# Nanobody mutations at the interface with an HD-GYP domain-containing protein

Target, an HD-GYP domain-containing protein from Paenibacillaceae: MKVSNALTSFQSSQTMVETLAANKWMGFLRNKDLDTYRHCLRVANMSKKVAAVFQLAPHVSDNLITGCFLHDLGKIMIPSDVLLQKGSLDYKQWFLVRMHPQLGAELLEHMPNIDREIIDVVRYHHERWDGNGYPEGLSREQIPFLARICAIIDAFDCMISNQPYRGAMSAEEAKNELIRNSGTQFDSRLVPPILDCLK

Starting nanobody, numbered sequentially along the chain: EVQLVESGGGLVQAGGSLRLFCAASGFTVSNSIMAWLRQAPGKRREWVALILMSGTKLYADSVKDRFTISRDNAKNTVSLQMNSLKPEDTAIYFCARLAPGTPPLWGQGTQVTVSS

Predicted structure:
Amino acid sequence: MKVSNALTSFQSSQTMVETLAANKWMGFLRNKDLDTYRHCLRVANMSKKVAAVFQLAPHVSDNLITGCFLHDLGKIMIPSDVLLQKGSLDYKQWFLVRMHPQLGAELLEHMPNIDREIIDVVRYHHERWDGNGYPEGLSREQIPFLARICAIIDAFDCMISNQPYRGAMSAEEAKNELIRNSGTQFDSRLVPPILDCLK
Amino acid sequence: EVQLVESGGGLVQAGGSLRLFCAASGFTVSNSIMAWLRQAPGKRREWVALILMSGTKLYADSVKDRFTISRDNAKNTVSLQMNSLKPEDTAIYFCARLAPGTPPLWGQGTQVTVSS
């Protein structure tokens, strides 16, 4: 149900050309890295709840959900032996993983009629409120609003999920971590209302 | 049909410079994400530089400020200018094309040997 609903929502909110190309590329991600694909679905589903809490206009809500679904799209361009590495990442190859926001944005910029807000979520979801993020080191309100939301949801899902290098946190531990990083990694005004959506 | 042919390798003393070339056929380099990677004997391959379709250039920390990736759309080539070479830069260097959902395509490579 969650997978089916997310795909149906994206198809209904976009032009046929945009929807077809995005679904094809997310299909490549699913085949390449199922855990990351499922992560994208969970982040998109959580963003639906967040959009409702912020009372976003329907167009803005659709852009947030779509951007959250696509946020890790650029990983389809990263070689599997780097992306799916077990254990700690080799520091020499970390730069490839850190490129996925730019790679995803590059793919989307070549699609006709894709909303810039969606591209902005994908490109900037690893920017930090304090300016120590990537790819551009944007800070504070320089970071697009929807990307600031996506960053919080993305971090939460990563913390509560099992990772090759660590076990999952409880939801309560993950929420405490979001609070600790409010005002540094995350926009402090967005953390409290988003926490109310997270389980 | 799609081929990448690397050239320009050789023997060079530490501190020297070398320029590698990659000739592409069967596709247009400006419409692709192009990369250089290297592999020393007995070591894992290491990705060292990328050039995005936008022209944005990205480098591994180990080569940043010493290597410059470029492309020549008229000749359909990608190049790697390598300055301030160190013995640890010794490797076979491969040019690669990155494409969605498929393994990277690369050529047979060109040997670079940096003597101390």
């Amino acid at each position: 149900m969650k997978v089916s609903n997310a795909l149906t929502s994206f198809q209904s909110s976009q032009t046929m050309v945009e929807t077809l190309a995005a679904n094809k590329w997310m299909g490549f991600l699913r085949n390449k890295d199922l855990d990351t694909y499922r992560h994208c679905l969970r982040v998109a589903n959580m963003s639906k709840k967040v959009a409702a809490v912020f009372q976003l206009a329907p167009h803005v809500s659709d852009n947030l959900i779509t951007g959250c679904f696509l946020h890790d799209l650029g990983k389809i361009m990263i070689p599997s032996d780097v992306l799916l590495q077990k254990g700690s990442l080799d520091y020499k190859q970390w730069f490839l993983v850190r490129m996925h926001p730019q790679l995803g944005a590059e793919l989307l910029e070549h699609m006709p009629n894709i909303d810039r807000e969606i591209i902005d979520v994908v490109r900037y979801h690893h920017e930090r409120w304090d300016g120590n993020g990537y790819p551009e080191g944007l800070s504070r309100e320089q970071i697009p609003f929807l990307a600031r939301i996506c960053a919080i949801i993305d971090a939460f899902d990563c913390m509560i999920s099992n990772q090759p290098y660590r076990g999952a946190m409880s939801a309560e531990e993950a929420k405490n971590e979001l609070i600790r990083n409010s005002g540094t990694q995350f926009d402090s005004r967005l953390v409290p209302p988003i926490l109310d959506c997270l389980k | 049909e799609v081929q990448l042919v690397e050239s320009g390798g050789g023997l060079v003393q530490a501190g020297g410079s070398l320029r590698l070339f990659c000739a592409a056929s069967g596709f247009t380099v400006s419409n692709s994400i192009m990369a250089w990677l290297r592999q020393a004997p007995g070591k894992r391959r290491e990705w060292v530089a990328l050039i995005l379709m936008s022209g944005t250039k990205l480098y591994a920390d180990s080569v940043k400020d010493r290597f410059t990736i470029s492309r020549d759309n008229a000749k359909n080539t990608v190049s790697l200018q390598m300055n301030s070479l160190k013995p640890e830069d010794t490797a076979i260097y491969f040019c690669a094309r990155l494409a969605p959902g498929t393994p990277p395509l690369w050529g047979q490579g060109t040997q670079v040997t940096v003597s101390s």

All structures and effects on binding are a prediction model's estimates, presumably reasonable but never measured.

## CDR2 and the flanking loops

The first candidate carried Leu58Tyr in CDR2, where the leucine had rested against target Met99. It outperformed the starting design in silico, and the mutation was kept. Tyr58 still lay on Met99, while binder Leu52 gained a contact with target Gln102. A ring may have fitted this surface better than a branched chain, although the contacts changed little.

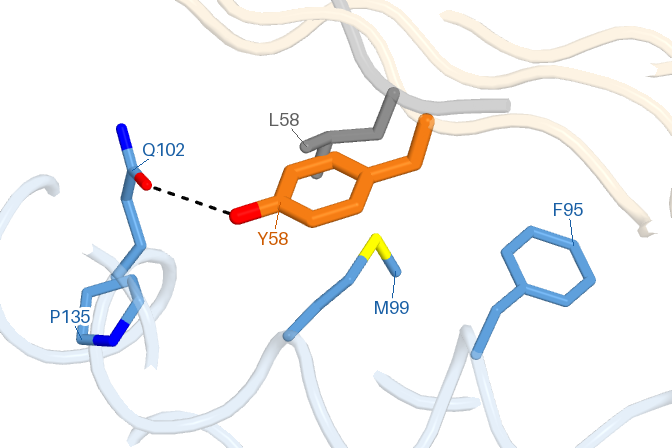
Leu58Tyr, with the old side chain in gray, the new one in orange, and target Phe95, Met99, Gln102 and Pro135 in blue. Throughout, dashed lines are the polar contacts of just the one model drawn; only those that persist from model to model count as bonds in the text.

Tyr58Ile then replaced the tyrosine lying on target Met99. This candidate underperformed the best design so far by a wide margin in silico, and no reliable binding mode emerged. Isoleucine is as hydrophobic as the original leucine but branches closer to the backbone, suggesting a problem of shape.

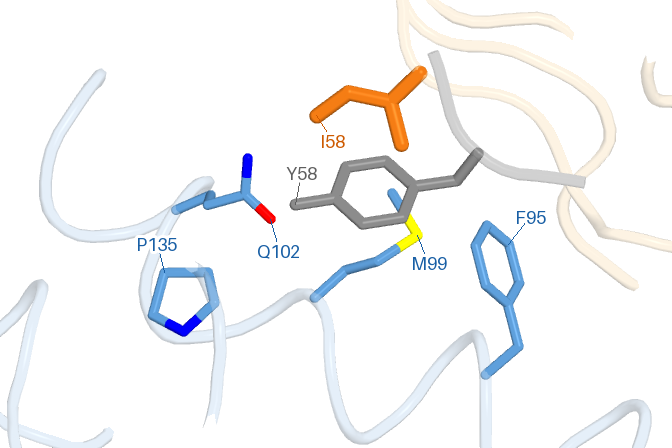
Tyr58Ile beside target Phe95, Met99, Gln102 and Pro135.

Ile33Ser + Tyr58Glu altered a CDR1 residue touching target Met77 and the tyrosine touching target Met99. In silico, the pair underperformed severely. The nanobody could not be placed with confidence. A small polar group and a carboxylate were probably poor partners for the methionines, but their separate effects were unknown.

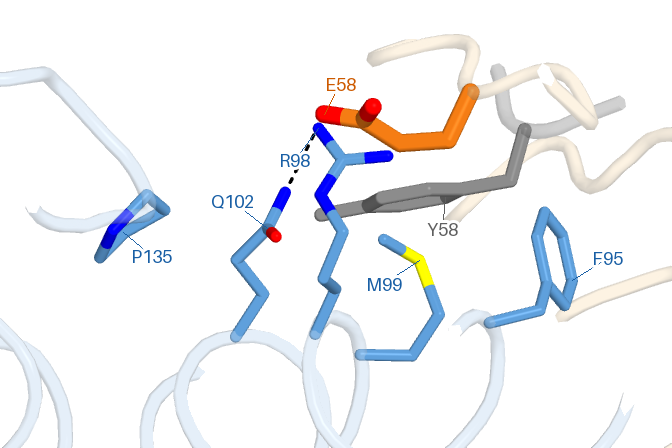
Tyr58Glu with target Phe95, Arg98, Met99, Gln102 and Pro135.

The next candidate combined Thr28Pro + Met53Phe + Pro104Met. Binder Thr28 had no consistent partner, Met53 lay against target Glu106 and His110, and Pro104 in CDR3 met target Pro79. The combination markedly underperformed in silico. Pro28 stayed out of contact, Phe53 kept the backbone hydrogen bond to Glu106 and extended its packing to target Leu107, and Met104 still met Pro79.

Elsewhere, binder Glu46 gained a salt bridge to target Lys92 and binder Pro100 reached Leu107, but binder Trp47, Leu50 and Leu52 lost contacts with target Gln93, Leu96 and Gln102, respectively. The bulkier side chains may have disturbed the fit, though no single mutation could be blamed.

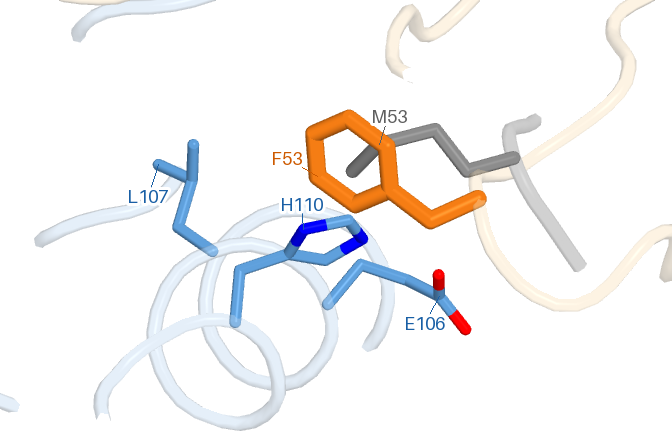
Met53Phe next to target Glu106, Leu107 and His110.

Tyr58Met exchanged the ring on target Met99 for a flexible chain. It underperformed in silico, so tyrosine stayed. Met58 touched target Met99 and Gln102, but the nanobody shifted: its Pro100 left target Phe28 and Ile76, and its Trp47 backbone lost a hydrogen bond to target Gln93. The more rigid ring may have helped orient the whole binder.

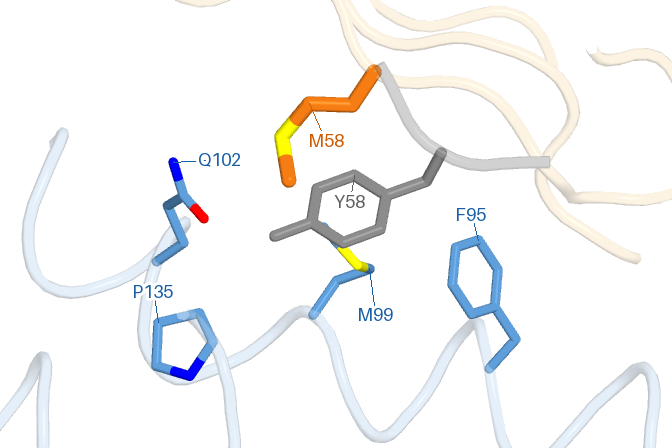
Tyr58Met near target Phe95, Met99, Gln102 and Pro135.

## CDR3 and the hydrophobic center

Pro104Thr put a small polar residue where the proline had packed against target Pro79. This candidate outperformed the best design so far in silico, and Thr104 was carried forward with Tyr58. The threonine only grazed Pro79. In the binder framework, Arg45 took over from Trp47 in making a backbone hydrogen bond to target Gln93, and Glu46 settled against target Lys92. Binder Leu50 and Leu52 lost contact with target Phe95 and Gln102, respectively. Removing proline's backbone constraint may have let the framework sit more favorably.

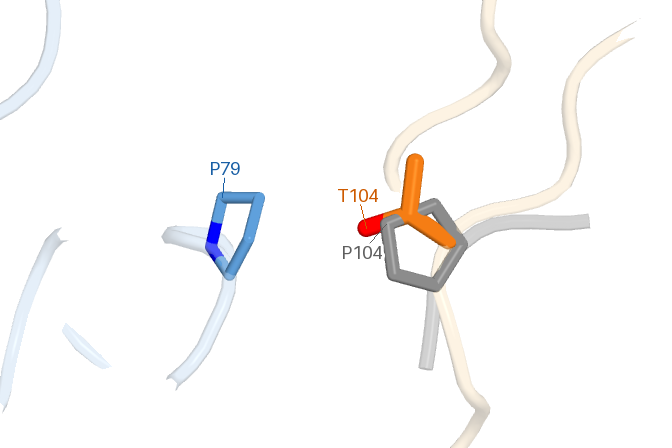
Pro104Thr and target Pro79.

Ile33Tyr + Ser54Asn + Leu98Met involved all three CDRs. Ile33 had packed against target Met77 and Leu103, Ser54 had hydrogen-bonded to target Glu106 through backbone and side chain, and Leu98 had brushed target Met77 and Leu96. The candidate underperformed heavily in silico and yielded no dependable pose. Crowding near Met77 or disrupted bonding to Glu106 could each have contributed.

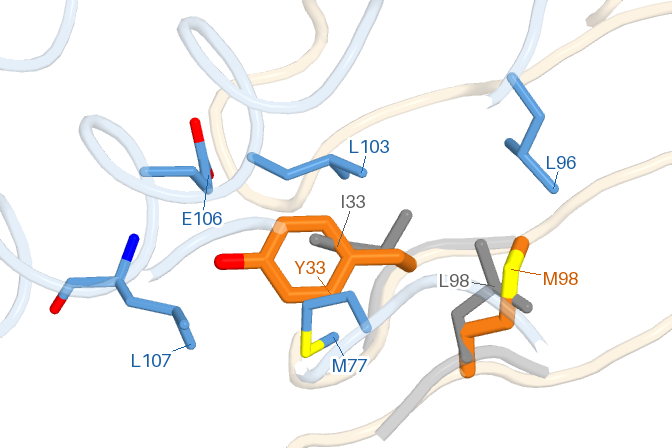
Ile33Tyr + Leu98Met overlaid on the earlier design's pose, with target Met77, Leu96, Leu103, Glu106 and Leu107.

Tyr58Ile recurred in the Thr104 background, where the tyrosine contacted target Phe95, Met99 and Gln102. Once again it greatly underperformed in silico, leaving the nanobody's position uncertain. The repeat supported the inference that hydrophobicity alone was insufficient here.

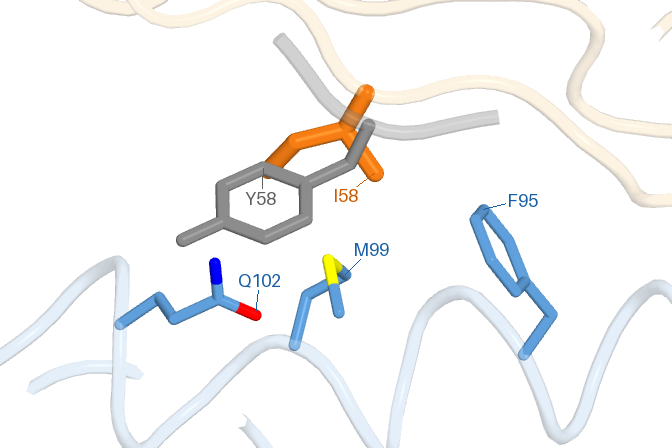
Tyr58Ile with target Phe95, Met99 and Gln102.

In Leu52Trp + Gly101Asn, the leucine had leaned on target Glu106 and the glycine had lightly touched target Phe28. The pair underperformed the best design so far by a large margin in silico. No convincing complex was predicted. Tryptophan may have been too large for the space against the target helix, or CDR3 may have needed glycine's flexibility.

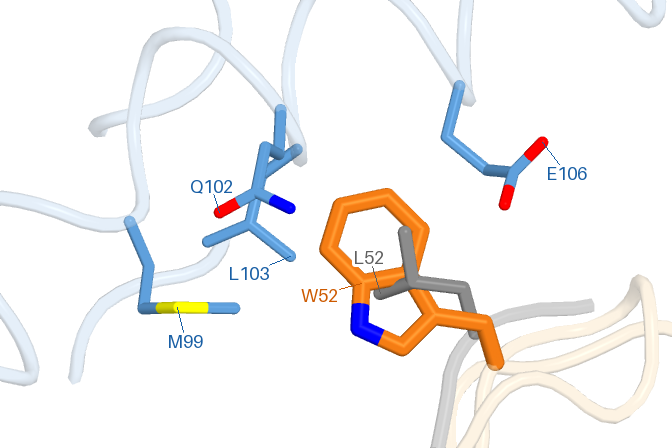
Leu52Trp facing target Met99, Gln102, Leu103 and Glu106.

Thr104Leu placed a larger, nonpolar side chain where threonine just reached target Pro79. It underperformed sharply in silico. Leu104 packed against Pro79, binder Glu46 formed a salt bridge with target Lys92, and binder Leu50 regained target Phe95. However, binder Ile33, Arg45 and Ala60 lost their respective contacts with target Met77, Gln93 and Phe95. Bulk at position 104 seemed to buy local packing at the expense of the wider fit.

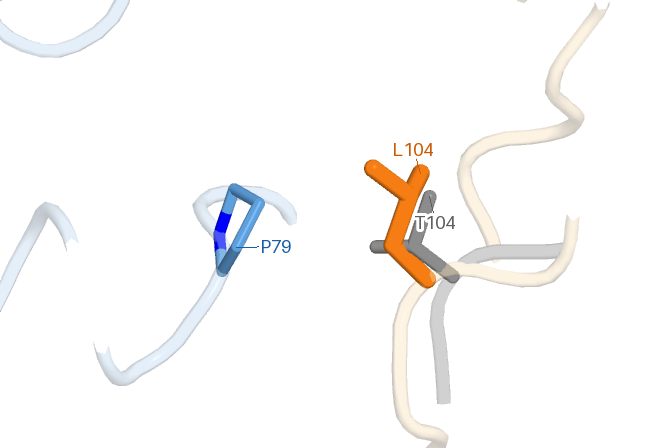
Thr104Leu beside target Pro79.

Thr56Lys + Ala99Gln changed a CDR2 threonine without a regular partner and a CDR3 alanine that skimmed target Ile76 and Met77. Together they outperformed the best design so far in silico, and both were retained. Lys56 made no lasting contact in this prediction, and Gln99 skimmed the same residues, so the contacts did not explain the gain.

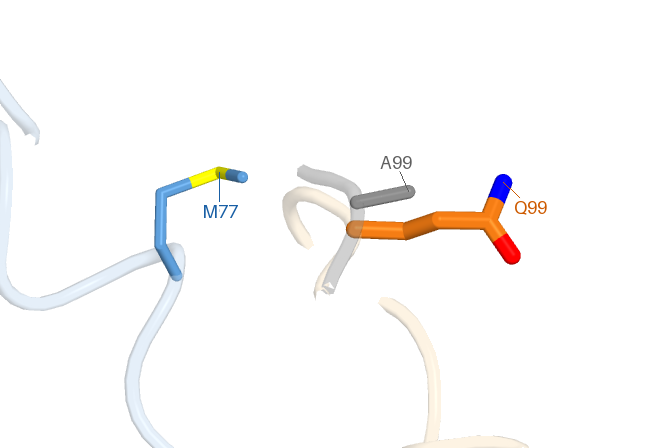
Ala99Gln near target Met77.

Leu50Met + Leu52Glu + Tyr59His fell entirely within CDR2. Leu50 had rested on target Phe95 and Met99, Leu52 had met target Glu106, and Tyr59 had made glancing contact with Phe95. In silico this candidate strongly underperformed, and its placement was unreliable. Repulsion between binder Glu52 and target Glu106 was a plausible cause, though it could not be separated from the other mutations.

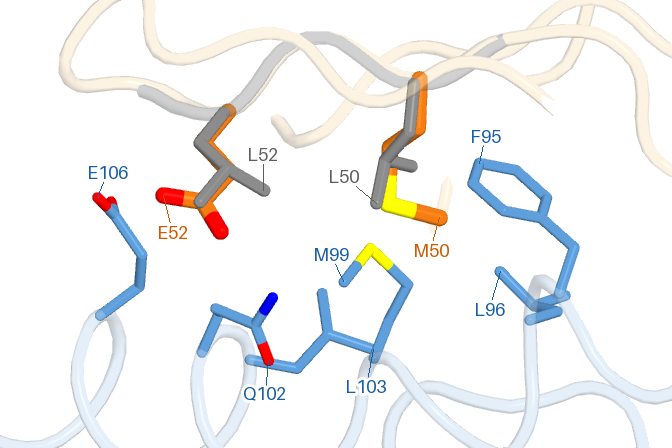
Leu50Met + Leu52Glu superimposed on the earlier design's pose, with target Phe95, Leu96, Met99, Gln102, Leu103 and Glu106.

## The polar rim

Asn31Ser + Thr102Glu + Pro103Ala replaced one CDR1 and two CDR3 residues, none of which had consistently touched the target. The candidate outperformed in silico and became the best design so far, with all three mutations kept. Glu102 formed a salt bridge with target Lys32, packed against target Ser80, and hydrogen-bonded to that serine's side chain and backbone. Ser31 and Ala103 remained without steady partners. A carboxylate suits such a cluster of positive charge and hydrogen-bond donors, which may explain the gain, but Thr102Glu was never tested alone.

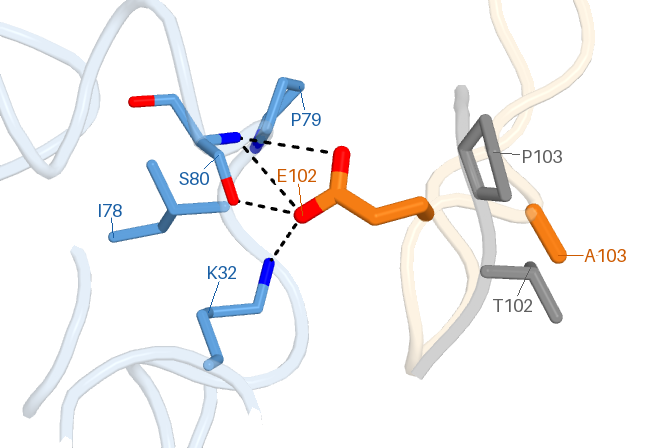
Thr102Glu + Pro103Ala with target Lys32, Ile78, Pro79 and Ser80.

Lys56Asp reversed the charge of a residue that by then formed a salt bridge with target Glu136. The candidate performed about equally in silico, and lysine was retained. Asp56 had no stable contact with the target, suggesting that the bridge, perhaps exposed to water, contributed little to predicted binding.

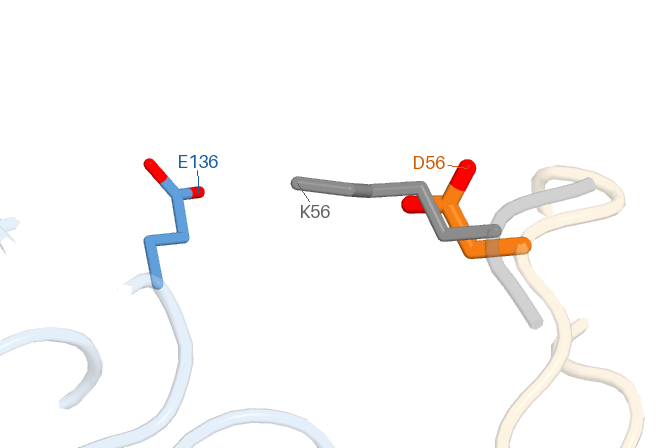
Lys56Asp and target Glu136.

## The surface around target Phe95, Leu96 and Met99

Leu98Phe enlarged a CDR3 residue that made only faint contact with target Met77, Leu96 and Leu103. It underperformed drastically in silico, with no trustworthy pose. Light contact apparently did not mean spare room: the rigid ring may have crowded the target or reshaped the binder's own loop.

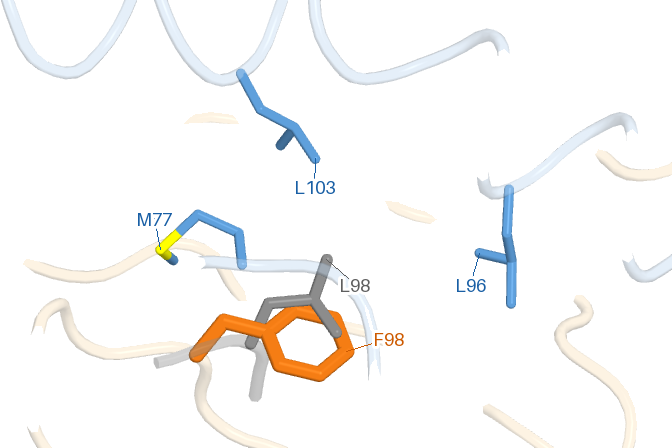
Leu98Phe among target Met77, Leu96 and Leu103.

Tyr58Pro removed the aromatic side chain spanning target Phe95, Met99 and Gln102. In silico it roughly matched the best design so far, and it was not adopted. Pro58 held on to Phe95 and Met99, while binder Leu50 and Leu52 picked up target Leu96 and Gln102, respectively. The compact ring, helped by these neighbors, may have covered the patch about as well as tyrosine.

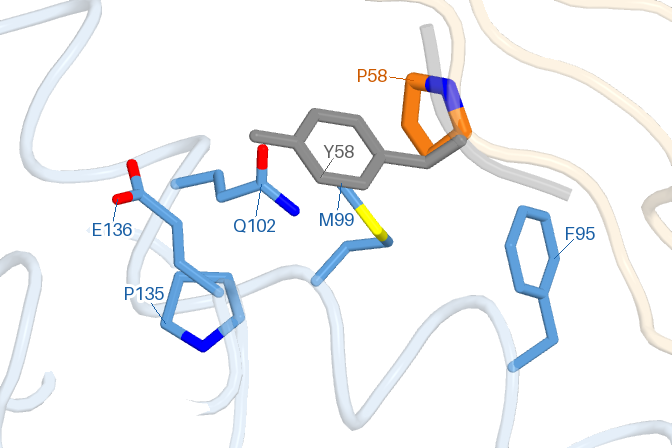
Tyr58Pro beside target Phe95, Met99, Gln102, Pro135 and Glu136.

Tyr58Leu restored the starting residue in place of the tyrosine on that same patch. The reversion underperformed in silico. Leu58 reached target Met99 and Gln102 but not Phe95, binder Leu50 moved from Met99 to target Leu96, and binder Lys56 lost its bridge to target Glu136. Because that bridge had appeared dispensable, poorer coverage of Phe95 and Met99 was the likelier cause.

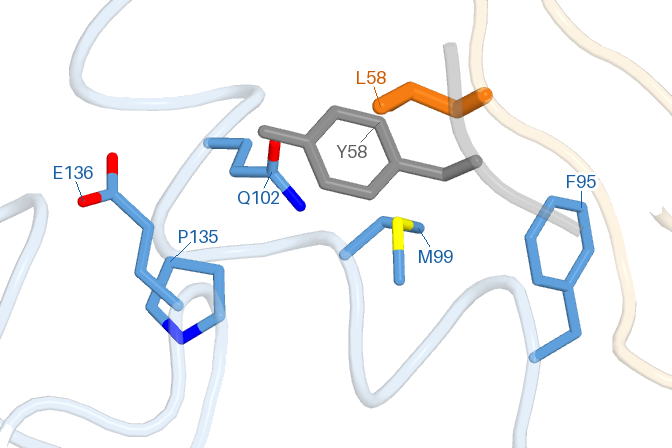
Tyr58Leu with target Phe95, Met99, Gln102, Pro135 and Glu136.

Leu50Asp introduced a charge where the CDR2 leucine sat against target Phe95 and Met99. This candidate underperformed severely in silico, and no binding mode could be assigned with confidence. The mutation probably both removed nonpolar packing and imposed the cost of burying a carboxylate.

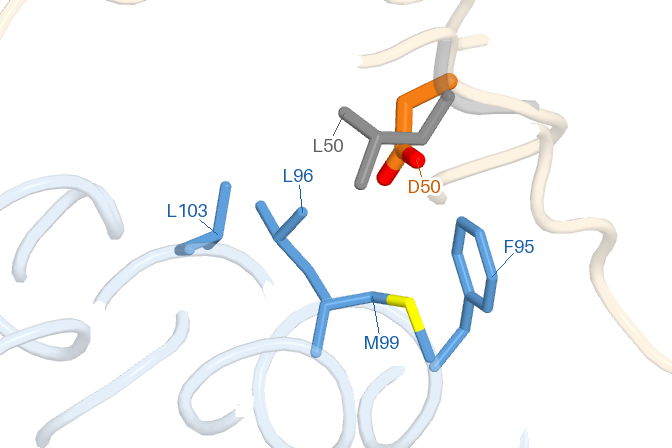
Leu50Asp overlaid on the earlier design's pose, with target Phe95, Leu96, Met99 and Leu103.

## The interface as a whole

The best design overall carried Asn31Ser + Thr56Lys + Leu58Tyr + Ala99Gln + Thr102Glu + Pro103Ala + Pro104Thr. It far outperformed the starting nanobody in silico, and its interface was predicted with confidence.

Final sequence: EVQLVESGGGLVQAGGSLRLFCAASGFTVSSSIMAWLRQAPGKRREWVALILMSGKKYYADSVKDRFTISRDNAKNTVSLQMNSLKPEDTAIYFCARLQPGEATLWGQGTQVTVSS

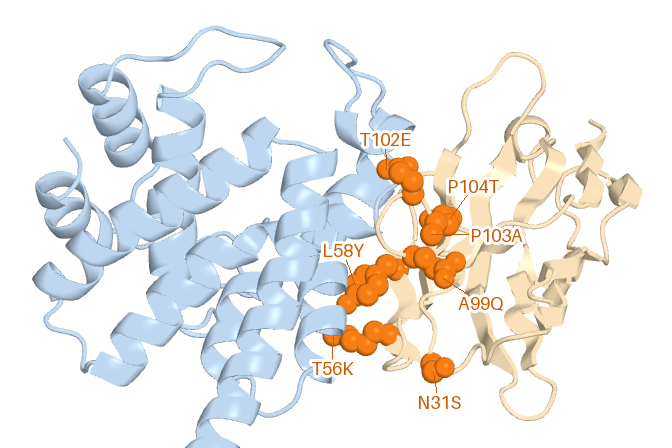
The final complex, with the target in pale blue, the binder in pale orange, and side chains that differ from the start as orange spheres.

The predictions favored a closely fitted nonpolar center, with binder Trp47, Leu50, Tyr58 and Ala60 covering the target's Phe95, Leu96 and Met99 patch. Position 58 did best with a ring, either tyrosine or proline; leucine and methionine were poorer, and isoleucine much poorer. Binder Ile33 on target Leu103 and binder Pro100 on target Phe28, Ile76 and Met77 extended this packing.

Around that center, the favored design kept binder Leu52, Met53 and Ser54 against target Glu106, along with polar contacts from the unmutated framework residues Arg44 and Arg45. In CDR3, the predictions preferred a small polar threonine at position 104 and a set of mutations that brought Glu102 to target Lys32 and Ser80. The sign of the charge at binder position 56 mattered little.

The predictions disfavored aspartate at binder position 50, phenylalanine at 98 and leucine at 104. Combinations that replaced binder Ile33, Leu52, Met53, Ser54 or Gly101 also fared badly, although those mutations were never isolated. On the whole, they favored preserving the shape of the hydrophobic center and adding polar complementarity at its rim over adding bulk to gain contacts.